# A minibinder on the surface of an ATP-dependent protease

The binder covered a surface where strands and loops met neighbouring helices, with hydrophobic side chains set among polar and charged groups. The target, possibly a single domain, came from an ATP-dependent protease of Echinimonadaceae.

Target sequence: MKQEQEFALFPLTAHVLPGGKLPLRIFEPRYVRMVRDAAAGGRPFCMCMLDVKAKPQTMMNMYPLATEVAIIDFDQLPDGMLGITVQGLRKRRLSRVWVEQDGLKVGETSVVPEWPKQGLSLTQHKIVDQLQRLYQDNESLQDLQLDFHDNDASWLCQRWLELLPMDPNDKQLLIEQPDCTAALAFLEQAIRTTGES

Starting binder, 81 residues: MEVQKLFRKYIRYFLGLFEQYGMDEERDEVEELIKNDDLTKSRASKYLRELKKAISKEKDNGFFDIAAIQLDVLLFLLERV

Predicted complex (target, then binder):
Amino acid sequence: MKQEQEFALFPLTAHVLPGGKLPLRIFEPRYVRMVRDAAAGGRPFCMCMLDVKAKPQTMMNMYPLATEVAIIDFDQLPDGMLGITVQGLRKRRLSRVWVEQDGLKVGETSVVPEWPKQGLSLTQHKIVDQLQRLYQDNESLQDLQLDFHDNDASWLCQRWLELLPMDPNDKQLLIEQPDCTAALAFLEQAIRTTGES
Amino acid sequence: MEVQKLFRKYIRYFLGLFEQYGMDEERDEVEELIKNDDLTKSRASKYLRELKKAISKEKDNGFFDIAAIQLDVLLFLLERV
């Protein structure tokens, strides 16, 4: 029996997963209200993967596996935009979605179990090495100041899935699995194939 | 064909981004490149670097910082084809 909890919903084509960080720029009044409520200790919010084309598997253009986030930093941006950085806390599954008067989407959610920690096989170290190289070569990724979990395949897969510009339906299918097995297999093909040519 | 396959597979993500943020010129350019059966690695890479520069000018939409990183990932993948 799952306990459901109400969250405001922030739909984006990018996504953050548990343990990841994402900078956001907030300018629409409905989302400014969302952030203010969360910052004041009120209603929290989730990130949701957006598909601009309605799909049967979505609710109001959002895939049903969302990520609960915490605001970990605020920044005052040009032209009065609100800058925040969020960190993914845990996955939640949407069961109902509705819209408040100002257009803010809200949903009932229940917790989804986290991927268990999983060690890496010898053949999977290319995934770690290439991710480390991406972080070393990219100042914006370095600025996120993530503490690397080099020995946790579940953590590493989620960092890769945040970075890959992949179809949101394909990402949904991987992240909804009970562990990282499918994501690892996908990444081994995606990275091994390109790296071995 | 392998360049075209990889580009088409991953660039669709950015079409969603362009639609979400009203980036009609960028969308039209990508749709034209997708139709190109002769797309080379050099031309695809050049477009992705130009797109990254365009997105970097849109810093006031802060989500684009992650989009610029995602373009670097696509360039990373493309260089290995």

All structures and binding outcomes described here came from a model, and none was measured. Each step was compared with the parent sequence, the best design up to that point.

## Step 1

The p.Lys9Gln/p.Gly16Asn variant was predicted to associate more readily than the starting binder, and became the parent sequence. In binder helix 1, Gly16 had only grazed the target. Asn16 packed against target Val52 and hydrogen-bonded to Thr13 and the backbone of Leu50 and Val52. Binder position 9 still only brushed target Phe186, so the new amide at 16 seemed the likelier contributor.

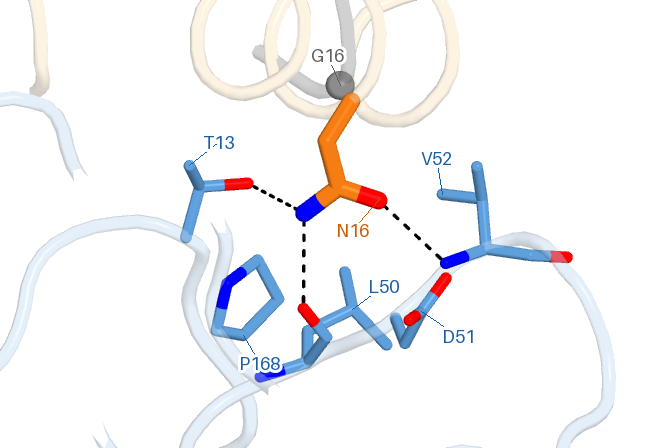
Substitution p.Gly16Asn near target Thr13, Leu50 and Val52, with the old side chain gray, the new one orange and target residues blue. The close-ups each come from a single predicted structure, whose polar contacts are dashed; some don't hold up in repeat predictions, and the text doesn't count them.

## Step 2

Edited by p.Glu29Lys/p.Gly62Ile, the binder was expected to bind less strongly, and the pair was dropped. Binder position 29, in helix 2, made no lasting contact either way. In helix 4, Ile62 reached target Leu12 and Leu24, which glycine had not. However, the binder shifted, losing its packing on target Met166 and the bond from its Asn16 to target Thr13.

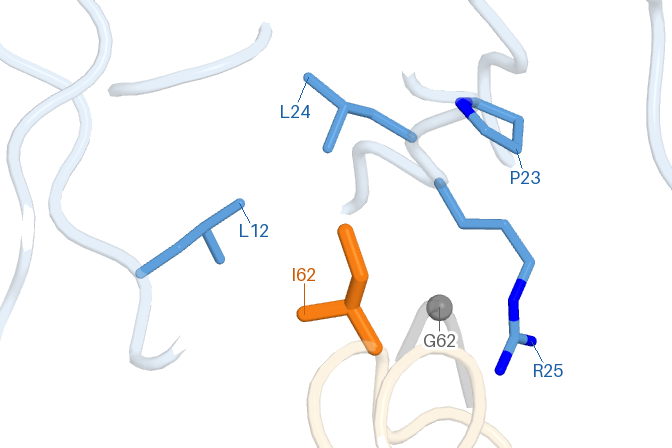
Substitution p.Gly62Ile beside target Leu12, Pro23, Leu24 and Arg25.

## Step 3

For p.Leu17Ala/p.Asn61Glu, predicted binding was sharply down. Alanine gave up the packing of binder Leu17 on target Thr13, and neighbouring Asn16 lost its hydrogen bonds. In a binder loop, Glu61 met target Phe27 but brought its negative charge close to Glu28. Lost packing and repulsion were both plausible causes.

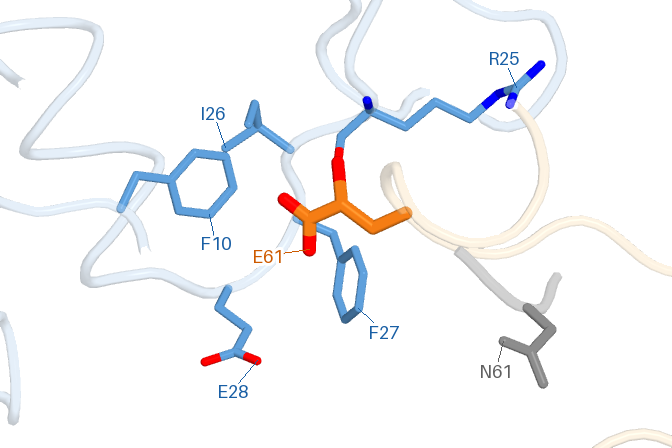
Substitution p.Asn61Glu near target Arg25, Phe27 and Glu28, with the old binder laid onto the new pose.

## Step 4

The p.Phe14Tyr/p.Arg80Ser variant was modelled as strongly affinity-reducing. Binder Tyr14 kept the phenylalanine's contact with target Pro165. Binder Arg80, in helix 4, had packed against target Ile191 and Arg192 and bonded to their backbone, whereas the short serine merely grazed Thr193. The binder moved, and its Asn16 bonds disappeared.

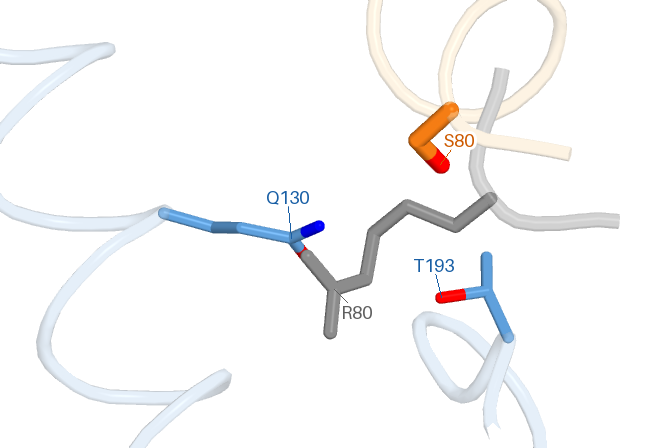
Substitution p.Arg80Ser near target Gln130 and Thr193, with the old binder laid onto the new pose.

## Step 5

With p.Arg12Lys/p.Phe14Tyr, binding was expected to fall far below that of the parent sequence. Binder Arg12 had formed a salt bridge with target Asp167, though near the like-charged Lys55. Lysine kept the charge but made no lasting contact. The binder shifted again, and this time its Tyr14 left target Pro165.

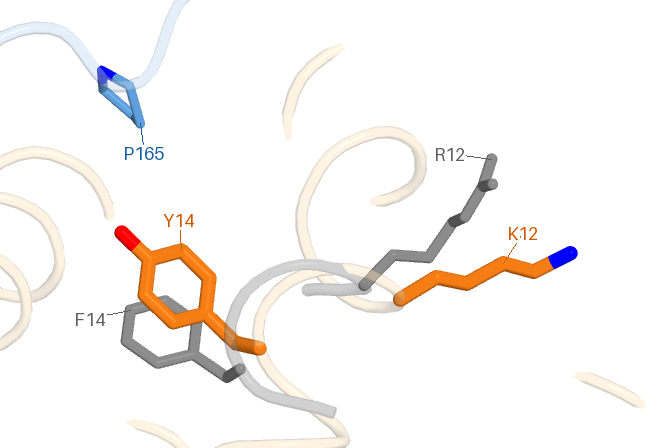
Substitutions p.Arg12Lys/p.Phe14Tyr near target Pro165, with the old binder laid onto the new pose.

## Step 6

Between the parent sequence and p.Gly62Met/p.Phe76His, the better predicted binder was the parent, by far. Binder Met62 gained packing on target Phe10, Leu24 and Arg25. Binder His76 exchanged the phenylalanine's contacts with target Gln130 and Ile191 for Leu134, and the binder's Asn16 bonds were lost. A smaller, more polar ring may have suited this helical patch poorly.

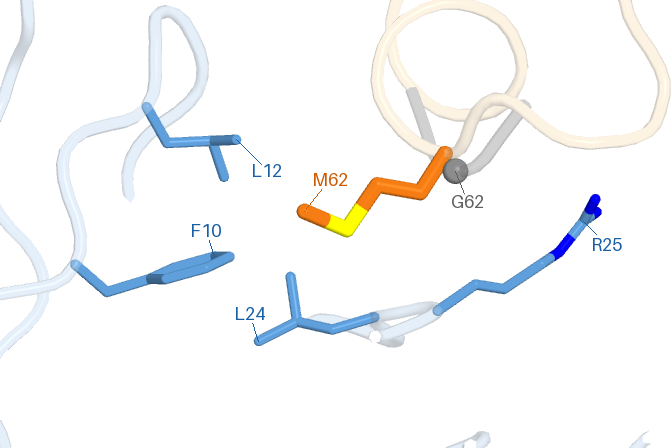
Substitution p.Gly62Met beside target Phe10, Leu12, Leu24 and Arg25.

## Step 7

The p.Leu74Lys/p.Arg80Gly variant was predicted to associate far less readily, and no reliable complex emerged. Lysine put a charge where binder Leu74 had grazed target Pro165. Glycine removed the side chain that had lain against target Ile191 and Arg192, and may have loosened binder helix 4.

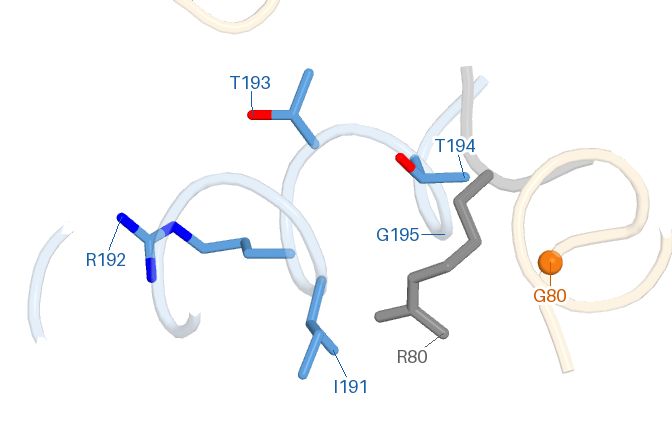
Substitution p.Arg80Gly near target Ile191, Arg192 and Thr193.

## Step 8

Carrying p.Tyr10Arg/p.Gln70Leu, the binder was expected to bind much less strongly, and could not be placed with confidence. Binder Tyr10 had rested on target Pro165 and Met166, a nonpolar patch probably ill suited to arginine. Binder Gln70 had hydrogen-bonded to the backbone of target Glu162, which a leucine side chain could not do.

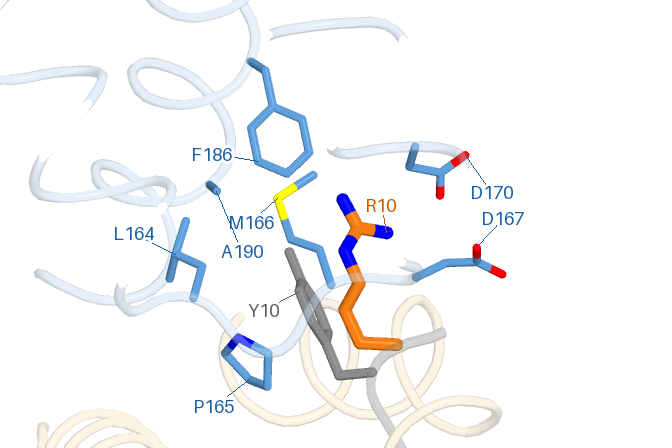
Substitution p.Tyr10Arg near target Pro165, Met166 and Phe186.

## Step 9

For p.Gly62Ile/p.Ile66His, predicted binding was up, and both substitutions entered the parent sequence. Binder Ile62 packed on target Leu12, Arg25 and Phe27. Binder Ile66 had simply rested on target Pro23, whereas histidine hydrogen-bonded to its backbone and packed on Ala14 and Leu22. The binder shifted and lost the bond from its Asn16 to target Thr13, which was evidently dispensable. Given step 2, the value of binder Ile62 appeared to depend on the accompanying substitution.

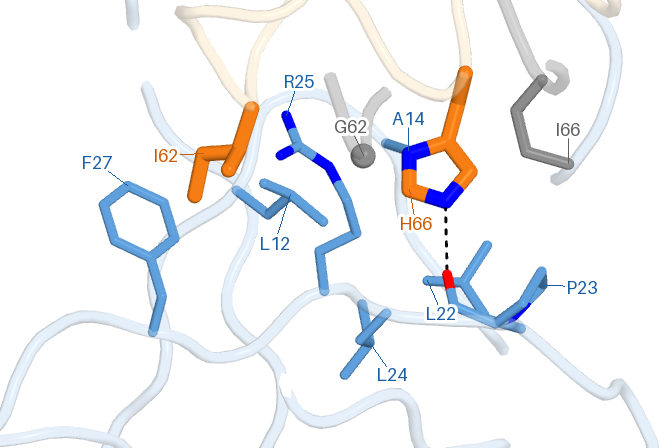
Substitutions p.Gly62Ile/p.Ile66His beside target Leu12, Ala14, Leu22, Pro23 and Phe27.

## Step 10

The p.Tyr13Phe/p.Glu19Lys/p.Gln20Arg/p.Phe63Tyr variant was modelled as affinity-enhancing and became the parent sequence. Binder Arg20 kept glutamine's packing on target Val52 and added hydrogen bonds to the backbone of Val52 and Ala54, as befitted a long donor side chain. Binder Tyr63 extended its packing from target Leu12 and Leu50 to Thr13. Binder Phe13 stayed on target Pro165 but surrendered a bond to the Thr13 backbone, which binder Gln70 now engaged. Binder Lys19 made no lasting contact. No single substitution could be credited.

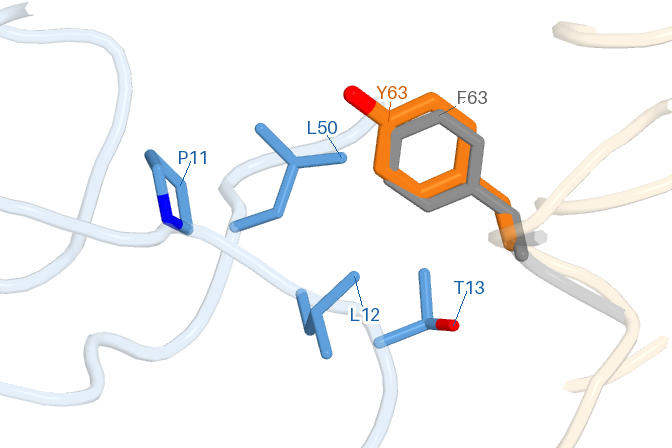
Substitution p.Phe63Tyr beside target Pro11, Leu12, Thr13 and Leu50.

## Step 11

With p.Tyr21Trp/p.Asn61Ser/p.Asp72Lys/p.Val73Ile, binding was expected to decrease greatly, and no dependable pose was found. Binder Val73 had nestled among target Leu134, Leu163, Leu164 and Pro165, and binder Tyr21 against target Leu50, so larger residues may have crowded either site. Lysine reversed the charge of binder Asp72, which had hydrogen-bonded to target Asn138. Binder Asn61 had been peripheral.

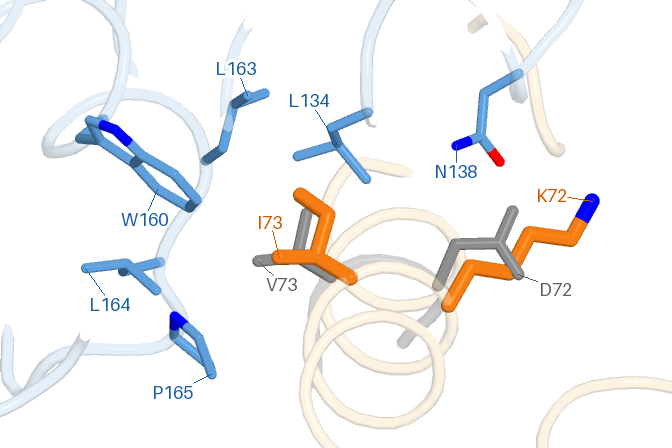
Substitutions p.Asp72Lys/p.Val73Ile near target Leu134, Asn138, Leu163 and Leu164.

## Step 12

Between the parent sequence and p.Lys59Glu/p.Phe76Asn, the prediction favored the parent. Binder loop position 59 bonded to target Arg25 through its backbone, and the bond survived the charge reversal. Binder Phe76 had spanned target Gln130, Arg133, Leu134 and Trp160, while asparagine retained only Leu134. As in step 6, losing the broad nonpolar ring was a likely cost.

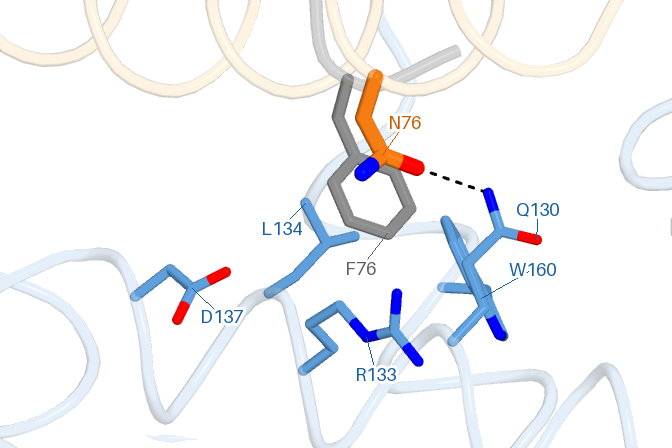
Substitution p.Phe76Asn beside target Gln130, Arg133, Leu134 and Trp160.

## Step 13

The p.Tyr10His/p.Asp65Ala variant was predicted to associate far less readily. Binder His10 still packed on target Pro165 and even gained a bond to its backbone. Alanine, however, abolished the salt bridge from binder Asp65 to target Arg25, and helix 4 lost packing on target Trp160 and Leu164. The missing charge pair offered a plausible, though unisolated, explanation.

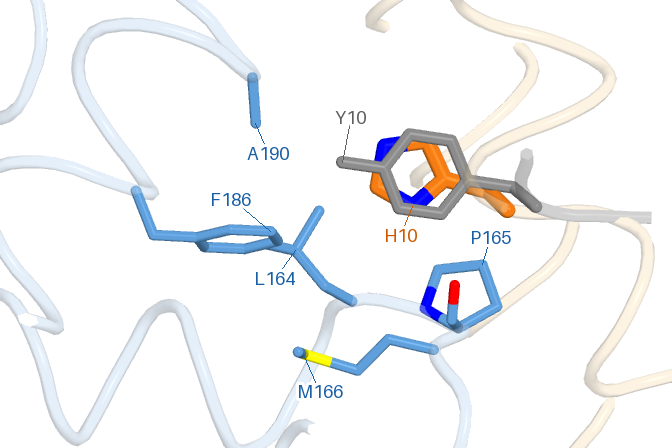
Substitution p.Tyr10His near target Pro165, Met166 and Phe186.

## Step 14

Edited by p.Phe14Tyr/p.Arg20Glu, the binder was expected to bind much less strongly. Binder Glu20 still touched target Val52 but lost arginine's bonds to the Val52 and Ala54 backbone, presumably because a carboxylate could not donate to carbonyl groups. Binder Tyr14 remained on target Pro165. It had again accompanied a large predicted loss, for reasons its contacts left unclear.

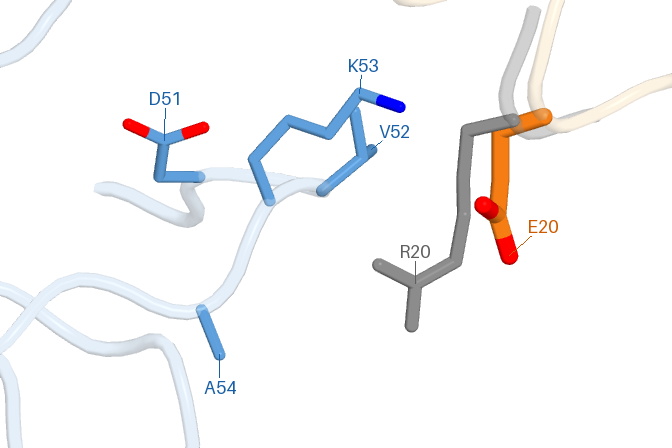
Substitution p.Arg20Glu beside target Val52, Lys53 and Ala54.

## Step 15

For p.Arg12Gln/p.Phe13Trp, predicted binding was essentially flat, and the parent sequence was retained. Binder position 12 now made no lasting contact as either residue. Binder Trp13 spread beyond target Pro165 to Thr13, Val52 and Pro168, so the larger ring fitted, but the wider contact brought no evident gain.

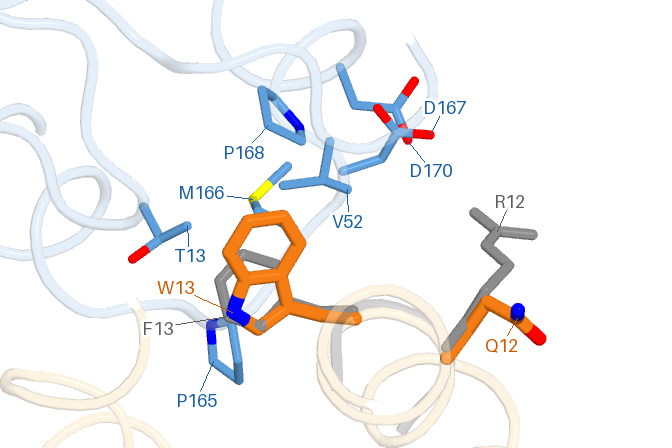
Substitutions p.Arg12Gln/p.Phe13Trp near target Thr13, Val52, Pro165 and Pro168.

## Step 16

The p.Tyr10Gln/p.Arg12Asn/p.Phe13Tyr/p.Leu77Ile variant was modelled as strongly affinity-reducing, with no trustworthy pose. Binder Arg12 had been free of the target, and Leu77 had only brushed target Leu164. Tyrosine at binder position 13 had been tolerated earlier. Suspicion therefore fell on binder Gln10, which removed an aromatic ring from target Pro165.

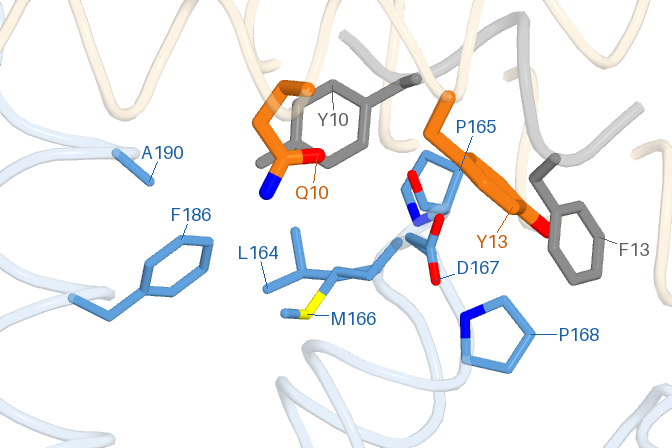
Substitutions p.Tyr10Gln/p.Phe13Tyr near target Leu164, Pro165 and Met166.

## What the target asked of a binder

The best design came from step 10 and carried the substitutions of steps 1, 9 and 10. It was predicted to bind far better than the starting binder, with a confidently modelled interface.

Final sequence: MEVQKLFRQYIRFFLNLFKRYGMDEERDEVEELIKNDDLTKSRASKYLRELKKAISKEKDNIYFDHAAIQLDVLLFLLERV

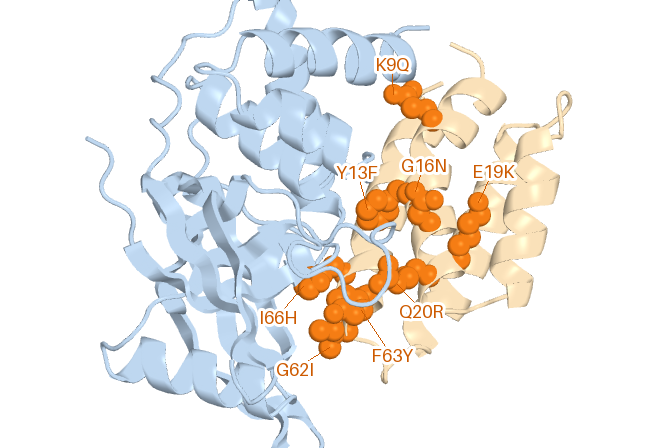
The final complex, with the target pale blue, the binder pale orange and side chains differing from the start as orange spheres.

The predictions favored an interface carried by binder helices 1 and 4, although substitutions were never tested singly. In helix 1, they favored aromatic Tyr10, Phe13 and Phe14 around target Pro165, Leu17 against target Thr13, and a long donor, Arg20, for the target backbone at Val52 and Ala54.

In helix 4, they favored Ile62 together with His66 on the target's strands, Tyr63 against target Leu12 and Leu50, and acidic Asp65 opposite target Arg25. Further along, compact Val73 and aromatic Phe76 covered the target's nonpolar patch around Leu134, flanked by the binder's hydrogen-bonding Gln70, Asp72 and Arg80.

The predictions disfavored variants that replaced binder Tyr10, put tyrosine at 14, placed an acid at 20 or 61, removed the acid at 65, made 76 polar or shortened 80. Extra contacts alone did not ensure better predicted binding, particularly when packing or hydrogen bonds were lost elsewhere.